Q: How does a nanobody grip a mostly helical surface where greasy side chains, which favor burial, lie among carboxylates, which need water or a polar partner? That is the problem at this site on the addiction module antidote protein of Ferrovum myxofaciens.

The target is: MKDRAHDEAMAEMFRDDPGYAIQLLNSILEDGDQSELLITLRQMTKAFGGVQTVAETAHLSTTQLYRTLSPEGNPVLSSLSAILKAMGLRLAVQSVQTPHAHA

The starting nanobody is: QVQLQESGGGLVAAGGSLRLSCAASGNIKGILVMGWYRQAPGKERELVASITISDSTNYADSVKGRFTISRDNAKNTVYLAMASLKPEDTAVYYCAAARRLPPGRRFPRPEDYNYWGQGTQVTVSS

Predicted complex (target, then binder):
């Protein structure tokens, strides 16, 4: 119950500020753990079309989507890519820029 | 590391206006949230306003309608425009920056911020 309330509160924030949601996801990809990533993606599916719509577009059942995006989940690359694509996103590679920041 | 430098504080009569600036330097690329906090003597540091990298804003109830937070990405600077100042607004104002908020936290708390400025004094005389 409490986790669902937190997810809905975060989904509201992401609906109001989708640019923040995307930057948050990228920040987690830099130095977060897999549990953070999956929780954030779950919250984004609620914000960016709803769980049923994202699941259908990604060719997953809603049960599969929830299992994949659980804190204990371990999605294969194809599932992650499909979920992102269903939300209008894709994975991209950037170099590590520890010595020099992009100006 | 990120350095934050506030400016624009000072003494102003009640009803007056000030504009605070916070210039950020260093490795600022990963900063997703910035905000202004204030601390009056004997009180806890409290939120004044926050802004995300996508310009979503949040304000304390006590300053809504009087204060405006904004940012200038070209200058890596966040501003706090303060109008209709009251003696109760007297405090040290701190700029703060965070990489991201912890999961499940919609509104930032002081402990969520990774970087803080030295503060600038605002004094509102009656």
């Amino acid at each position: 119950m409490k986790d669902r309330a937190h997810d809905e509160a975060m989904a509201e924030m992401f609906r109001d500020d989708p640019g923040y949601a995307i930057q948050l996801l990228n920040s987690i990809l830099e130095d977060g753990d897999q549990s953070e990533l999956l929780i954030t993606l779950r919250q984004m599916t609620k914000a960016f079309g709803g769980v049923q719509t994202v699941a259908e577009t990604a060719h997953l059942s809603t049960t599969q989507l929830y299992r994949t995006l659980s804190p204990e989940g371990n999605p294969v690359l194809s599932s992650l890519s499909a979920i992102l694509k269903a939300m209008g996103l894709r994975l991209a590679v950037q170099s590590v820029q520890t010595p020099h920041a992009h100006a | 590391q990120v350095q934050l430098q506030e400016s624009g504080g000072g003494l102003v009569a009640a009803g007056g206006s000030l504009r605070l600036s916070c210039a950020a330097s260093g490795n600022i690329k990963g900063i997703l949230v910035m905000g202004w906090y204030r601390q009056a003597p004997g009180k806890e540091r409290e939120l004044v306003a926050s802004i995300t990298i996508s310009d979503s804003t949040n304000y304390a109830d006590s300053v809504k309608g009087r204060f405006t937070i904004s940012r200038d990405n070209a200058k890596n600077t966040v501003y706090l425009a303060m109008a209709s100042l009251k003696p109760e607004d007297t405090a040290v104002y701190y700029c703060a920056a965070a990489r991201r908020l912890p999961p499940g936290r919609r509104f930032p708390r002081p402990e969520d911020y990774n970087y803080w400025g030295q503060g600038t004094q605002v004094t509102v005389s009656s």

A: It has to offer both kinds of chemistry from its binding loops, CDR1, CDR2 and CDR3. Every structure and binding outcome here comes from computation, not experiment. Residues are numbered sequentially along each chain, not by an antibody scheme.

Q: Would you expect G104N, in CDR3, to destabilise the complex?

A: No, predicted stability stays about the same. Binder Gly104 grazes the target's His6 and Met10, and asparagine only grazes His6. The backbone of binder Pro103 gains a hydrogen bond to target Gln43, to no clear benefit. The starting design remains the running best.

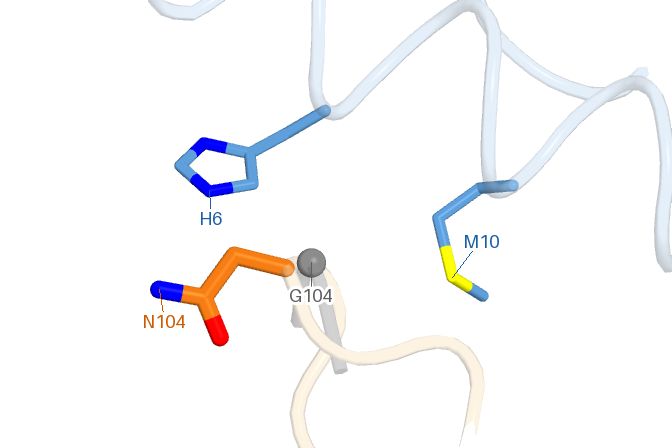
G104N, with the old residue in gray, the new one in orange, and target His6 and Met10 in blue. The close-ups each come from a single predicted structure, whose polar contacts are dashed; the description keeps to bonds found in a majority of the models.

Q: Does S54R, in CDR2, do anything to binding at all?

A: Yes, it greatly weakens predicted binding. Binder Ser54 lies against target Gly19 and hydrogen-bonds to Asp17 and the backbone of Tyr20. With arginine, the nanobody cannot be placed reliably. A positive charge might seem to suit Asp17, but there is probably too little room for so long a side chain.

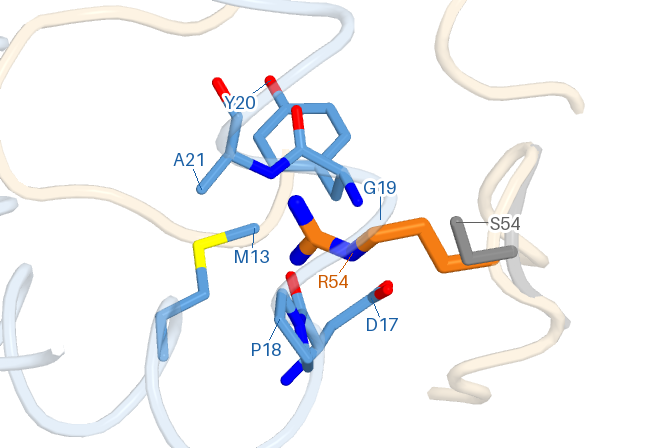
S54R laid onto the earlier design's pose, near target Asp17, Gly19 and Tyr20.

Q: Is the S54K variant going to bind the target worse?

A: Yes, far worse in the prediction, and no dependable binding geometry emerges. Lysine is slimmer than arginine but still long, so it likely meets the same crowding where the target helix begins.

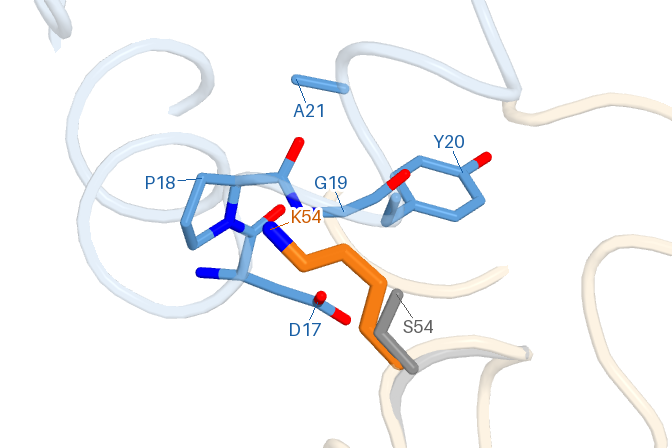
S54K laid onto the earlier design's pose, beside target Asp17 through Ala21.

Q: How does S54G stack up against the running best on binding?

A: Far ahead of it as modelled, so it becomes the running best. Glycine gives up serine's hydrogen bonds and only brushes target Asp17 and Tyr20, while the binder's neighboring Ile53 gains contact with Tyr20. Removing the side chain may let the loop settle better against that ring.

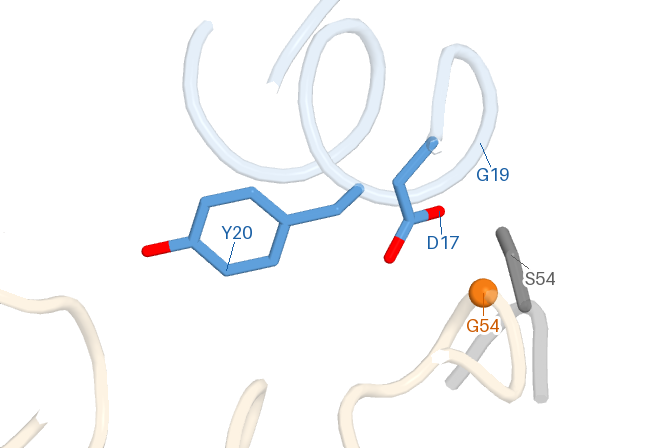
S54G with target Asp17, Gly19 and Tyr20.

Q: True or false: T52I would cost the binder some of its binding.

A: True, much of the predicted binding is lost. In CDR2, Thr52 hydrogen-bonds to target Asp17 and rests against Tyr20. Isoleucine keeps the ring contact and reaches target Met13, and binder Arg106 picks up target Met10, but the hydrogen bond disappears. Extra greasy contact apparently cannot repay taking a partner from a carboxylate.

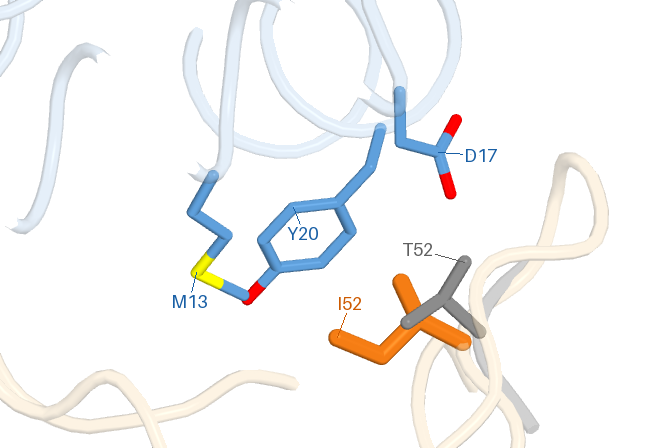
T52I with target Met13, Asp17 and Tyr20.

Q: Say what G54M does to the interaction with the target.

A: It is predicted to loosen it severely. Binder Gly54 sits lightly by target Asp17 and Tyr20, and methionine there yields no trustworthy arrangement. Since methionine is uncharged, this points to bulk as the trouble.

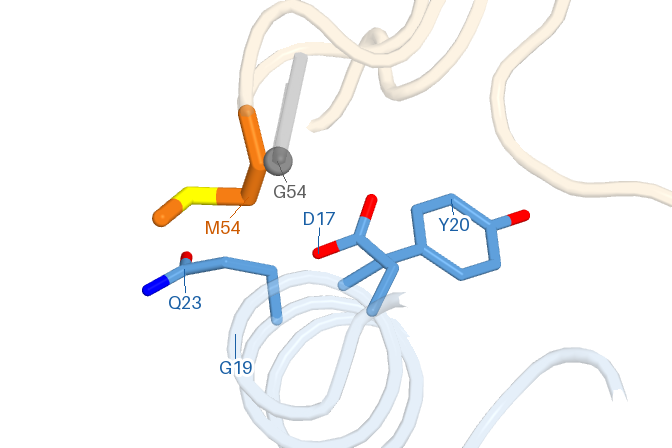
G54M with target Asp17, Gly19, Tyr20 and Gln23.

Q: Would you expect P103I to destabilise the complex?

A: No, the complex is predicted to be stabilised, and S54G/P103I becomes the running best. Pro103 in CDR3 hardly reaches target Glu36, whereas isoleucine settles against it. Even glutamate has a hydrocarbon stem that a branched side chain can cover, though releasing proline's backbone constraint may also help.

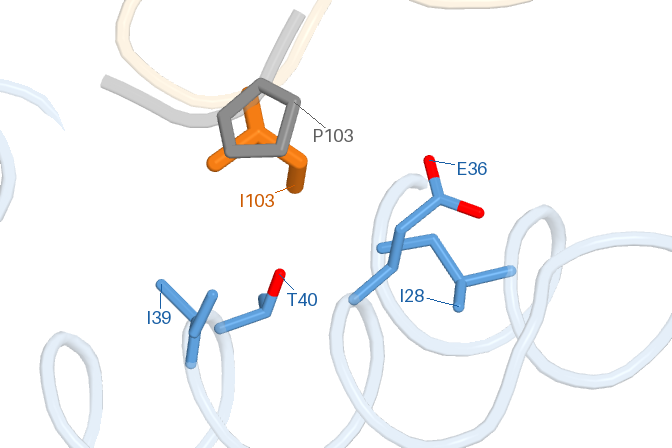
P103I with target Ile28, Glu36, Ile39 and Thr40.

Q: Does G54Y do anything to binding?

A: Yes, it sharply weakens modelled binding. Binder Gly54 skims target Asp17, Gly19 and Tyr20, while the tyrosine design finds no convincing placement. A rigid ring presumably cannot fit where the chains pass so close.

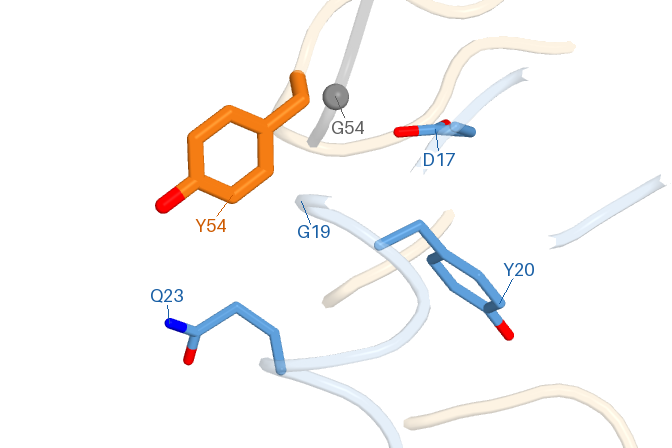
G54Y with target Asp17, Gly19, Tyr20 and Gln23.

Q: Is G54S, which restores the starting residue, going to bind worse?

A: Yes, it is predicted to bind worse. Serine recovers its hydrogen bonds to target Asp17 and the Tyr20 backbone, along with its contact with Gly19, yet glycine stays. Those bonds may not cover the cost of displacing water or of holding the loop in a less favorable shape.

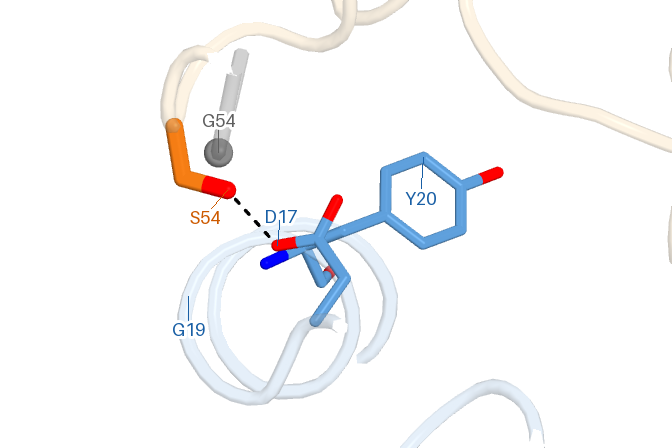
G54S with target Asp17, Gly19 and Tyr20.

Q: How does R100Q compare with the running best?

A: Far behind it on predicted binding. Arg100 in CDR3 lies along target Leu24, Ser27 and Ile28, hydrogen-bonds to the side chain and backbone of Ser27, and forms a salt bridge with Asp31. The glutamine design has no reliable bound structure. Shorter and neutral, glutamine probably cannot both cross the greasy patch and satisfy the acid beyond.

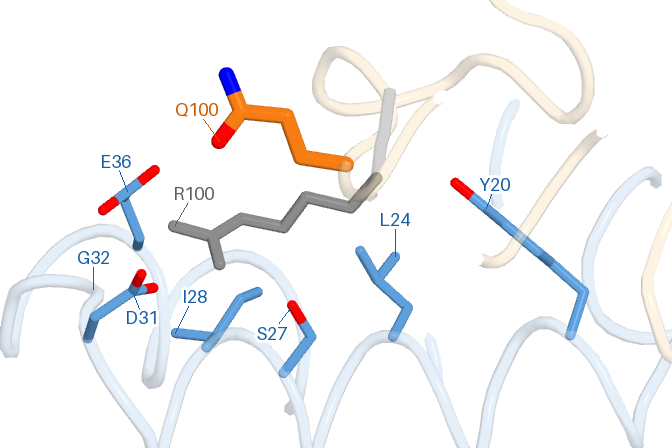
R100Q laid onto the earlier design's pose, near target Leu24, Ser27, Ile28, Asp31 and Glu36.

Q: True or false: S56D would cost the binder some binding.

A: True, and the computed loss is large. Ser56 in CDR2 touches target Asp17 and hydrogen-bonds to it. Aspartate keeps the contact but puts a negative charge beside another, so repulsion likely replaces the bond.

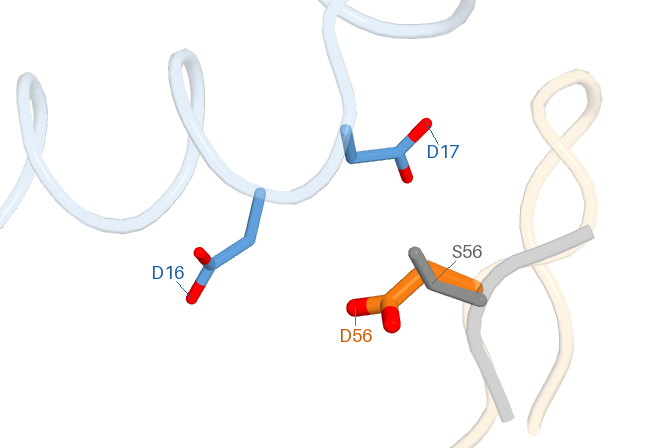
S56D with target Asp16 and Asp17.

Q: Say what L32A does to the interaction.

A: It loosens the predicted interaction greatly. Leu32 in CDR1 nestles against target Tyr20, Gln23 and Leu24, and with alanine the complex cannot be modelled with confidence. A methyl group is probably too small to cover that stretch of helix.

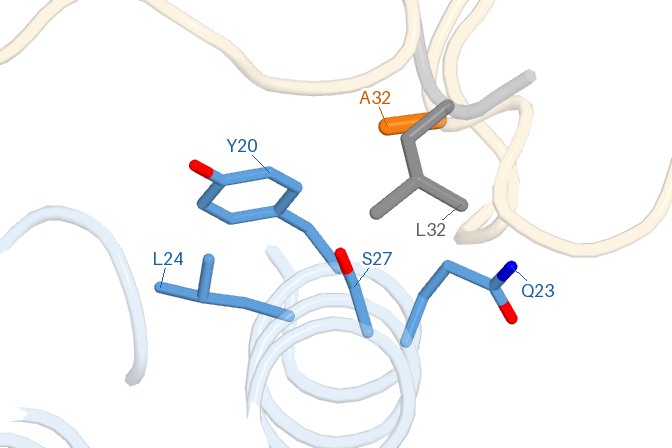
L32A with target Tyr20, Gln23, Leu24 and Ser27.

Q: Would you expect K29D to destabilise the complex?

A: No, computed stability stays about the same, and the swap is not kept. Lys29 in CDR1 only brushes target Gln97, and aspartate makes no lasting contact. Tolerance of a charge reversal suggests that this position lies outside the working interface.

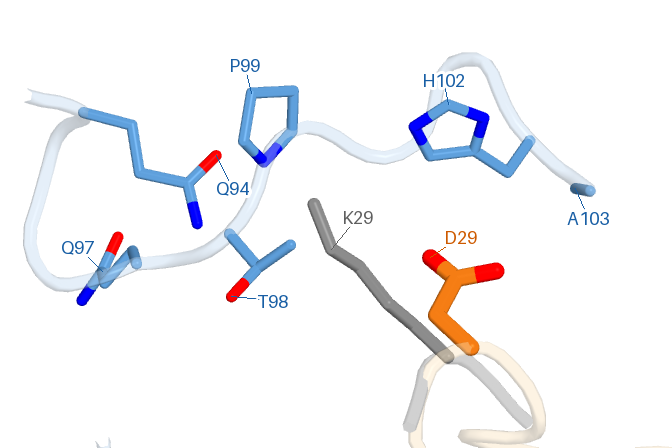
K29D with target residues including Gln94, Gln97 and Thr98.

Q: Does T52G do anything to binding at all?

A: Yes, it is expected to weaken it greatly, and no well-defined pose emerges. Glycine has neither the hydroxyl that binder Thr52 offers target Asp17 nor the carbon it lays against Tyr20. Together with the isoleucine design, this suggests that the hydroxyl matters.

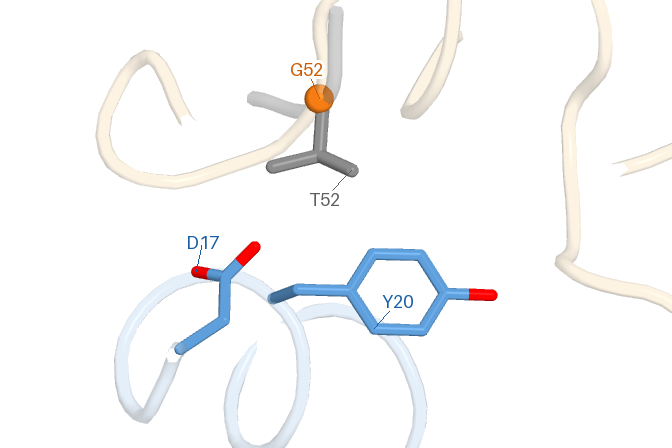
T52G laid onto the earlier design's pose, with target Asp17 and Tyr20.

Q: Is the G104K variant going to bind worse?

A: Yes, worse in the model. Binder Gly104 only grazes target Met10. With lysine, the backbones of binder residues 103 and 104 hydrogen-bond to target His6, but binder Arg106 loses its contact with target Met13. The loop seems to shift, giving up useful packing without finding a partner for the new charge.

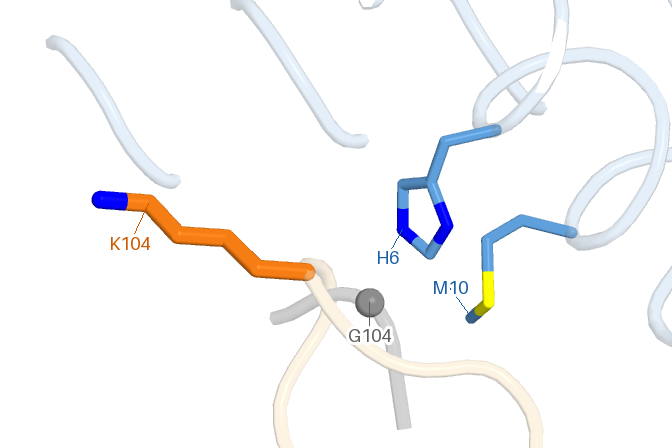
G104K with target His6 and Met10.

Q: How does L32I stack up against the running best?

A: Far behind it on predicted binding, with no credible docked arrangement. Isoleucine matches leucine in size but branches nearer the backbone. The binder's fit against target Tyr20, Gln23 and Leu24 therefore seems to depend on shape as well as greasiness.

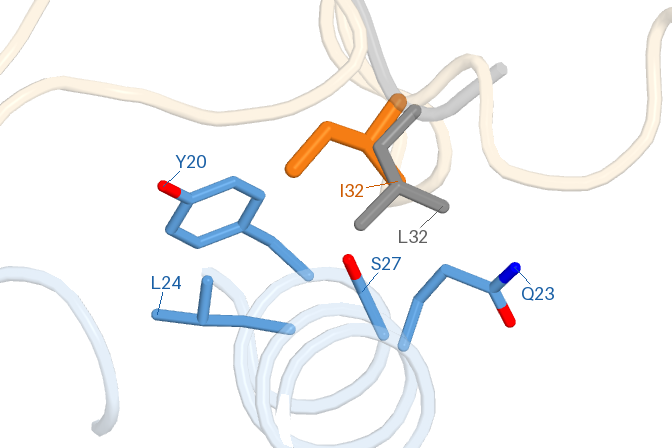
L32I with target Tyr20, Gln23, Leu24 and Ser27.

Q: True or false: G104N, now added to S54G/P103I, would cost some binding.

A: False; it gains predicted binding, and S54G/P103I/G104N becomes the running best. Where glycine skims target Met10, asparagine rests against His6 and hydrogen-bonds to Gln43, a natural partner for its amide. The same swap is neutral in the starting design, so context matters. The binder's adjacent Ile103 may position it differently, although the two backgrounds also differ at 54.

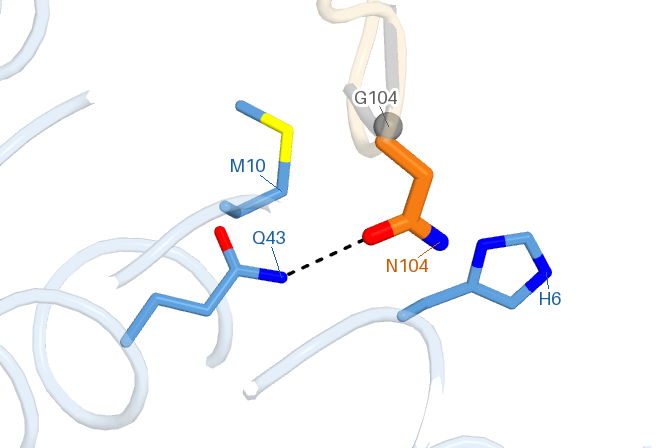
G104N with target His6, Met10 and Gln43.

Q: Say what R99Y does to the interaction.

A: Nothing notable; the modelled interaction holds, and the running best is unchanged. Arg99 in CDR3 forms salt bridges with target Glu30 and Asp31. Tyrosine loses them and merely brushes target Ser27, while binder Arg106 gains contact with target Met10. The bridges may be worth little in competition with water, or the new contact may offset them.

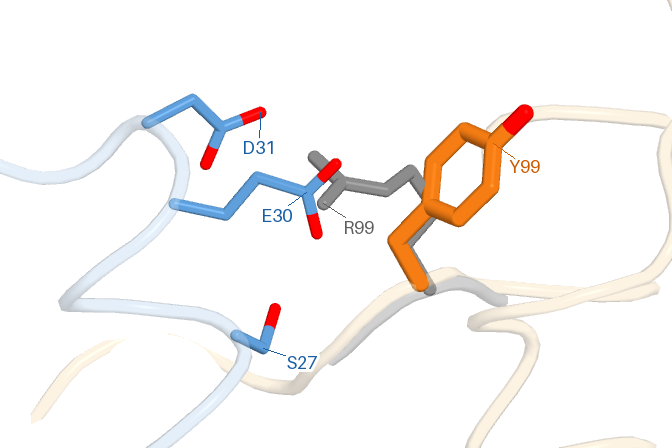
R99Y with target Ser27, Glu30 and Asp31.

Q: Would you expect R100K to destabilise the complex?

A: Yes, the prediction is a strongly destabilised complex. Lysine keeps arginine's contact with target Leu24 and its salt bridge to Glu36, but loses Ser27, Ile28 and Asp31. Binder Asn104 also loses its bond to target Gln43. A new backbone bond from binder Ile103 to Gln43, and salt bridges from binder Arg106 to target Glu12 and Asp16, do not compensate. Charge alone seems insufficient without arginine's broad, hydrogen-bonding head.

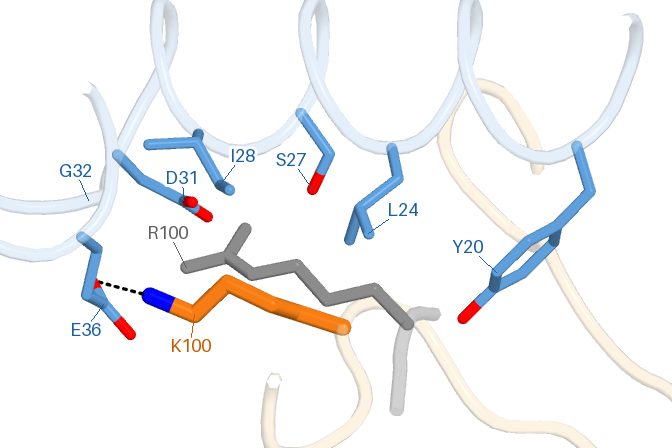
R100K with target Leu24, Ser27, Ile28, Asp31 and Glu36.

Q: Which design comes out best overall?

A: S54G/P103I/G104N, which is predicted to bind far better than the start and has a confidently modelled interface.

Its sequence is: QVQLQESGGGLVAAGGSLRLSCAASGNIKGILVMGWYRQAPGKERELVASITIGDSTNYADSVKGRFTISRDNAKNTVYLAMASLKPEDTAVYYCAAARRLPINRRFPRPEDYNYWGQGTQVTVSS

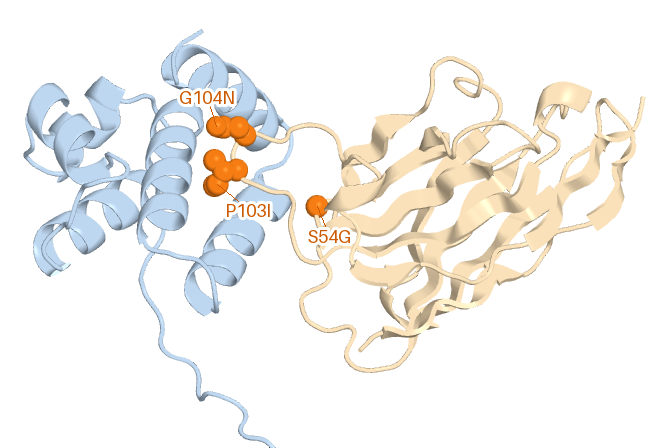
The whole final complex, with the target in pale blue, the binder in pale orange and the S54G/P103I/G104N positions as orange spheres.

Q: What does this target want from a binder?

A: The predictions favor a close fit around the target helix carrying Tyr20, Gln23, Leu24 and Ser27, with polar partners for the acids at either end. On the binder, that means leucine's particular shape at 32, Ile53 against target Tyr20, and arginine at 100 reaching target Ser27, Asp31 and Glu36. Small hydroxyl side chains at binder 52 and 56 serve target Asp17, and glycine is preferred at 54. In CDR3, isoleucine at 103 covers target Glu36 and Ile39, and in this background asparagine at 104 engages target His6 and Gln43. Binder positions 29 and 99 tolerate the swap tried at each.

The predictions argue against bulk at binder 54, a negative charge at 56, losing the hydroxyl at 52, and lysine at 104. They also disfavor shrinking Leu32 or Arg100, or exchanging them even for their close relatives, isoleucine and lysine.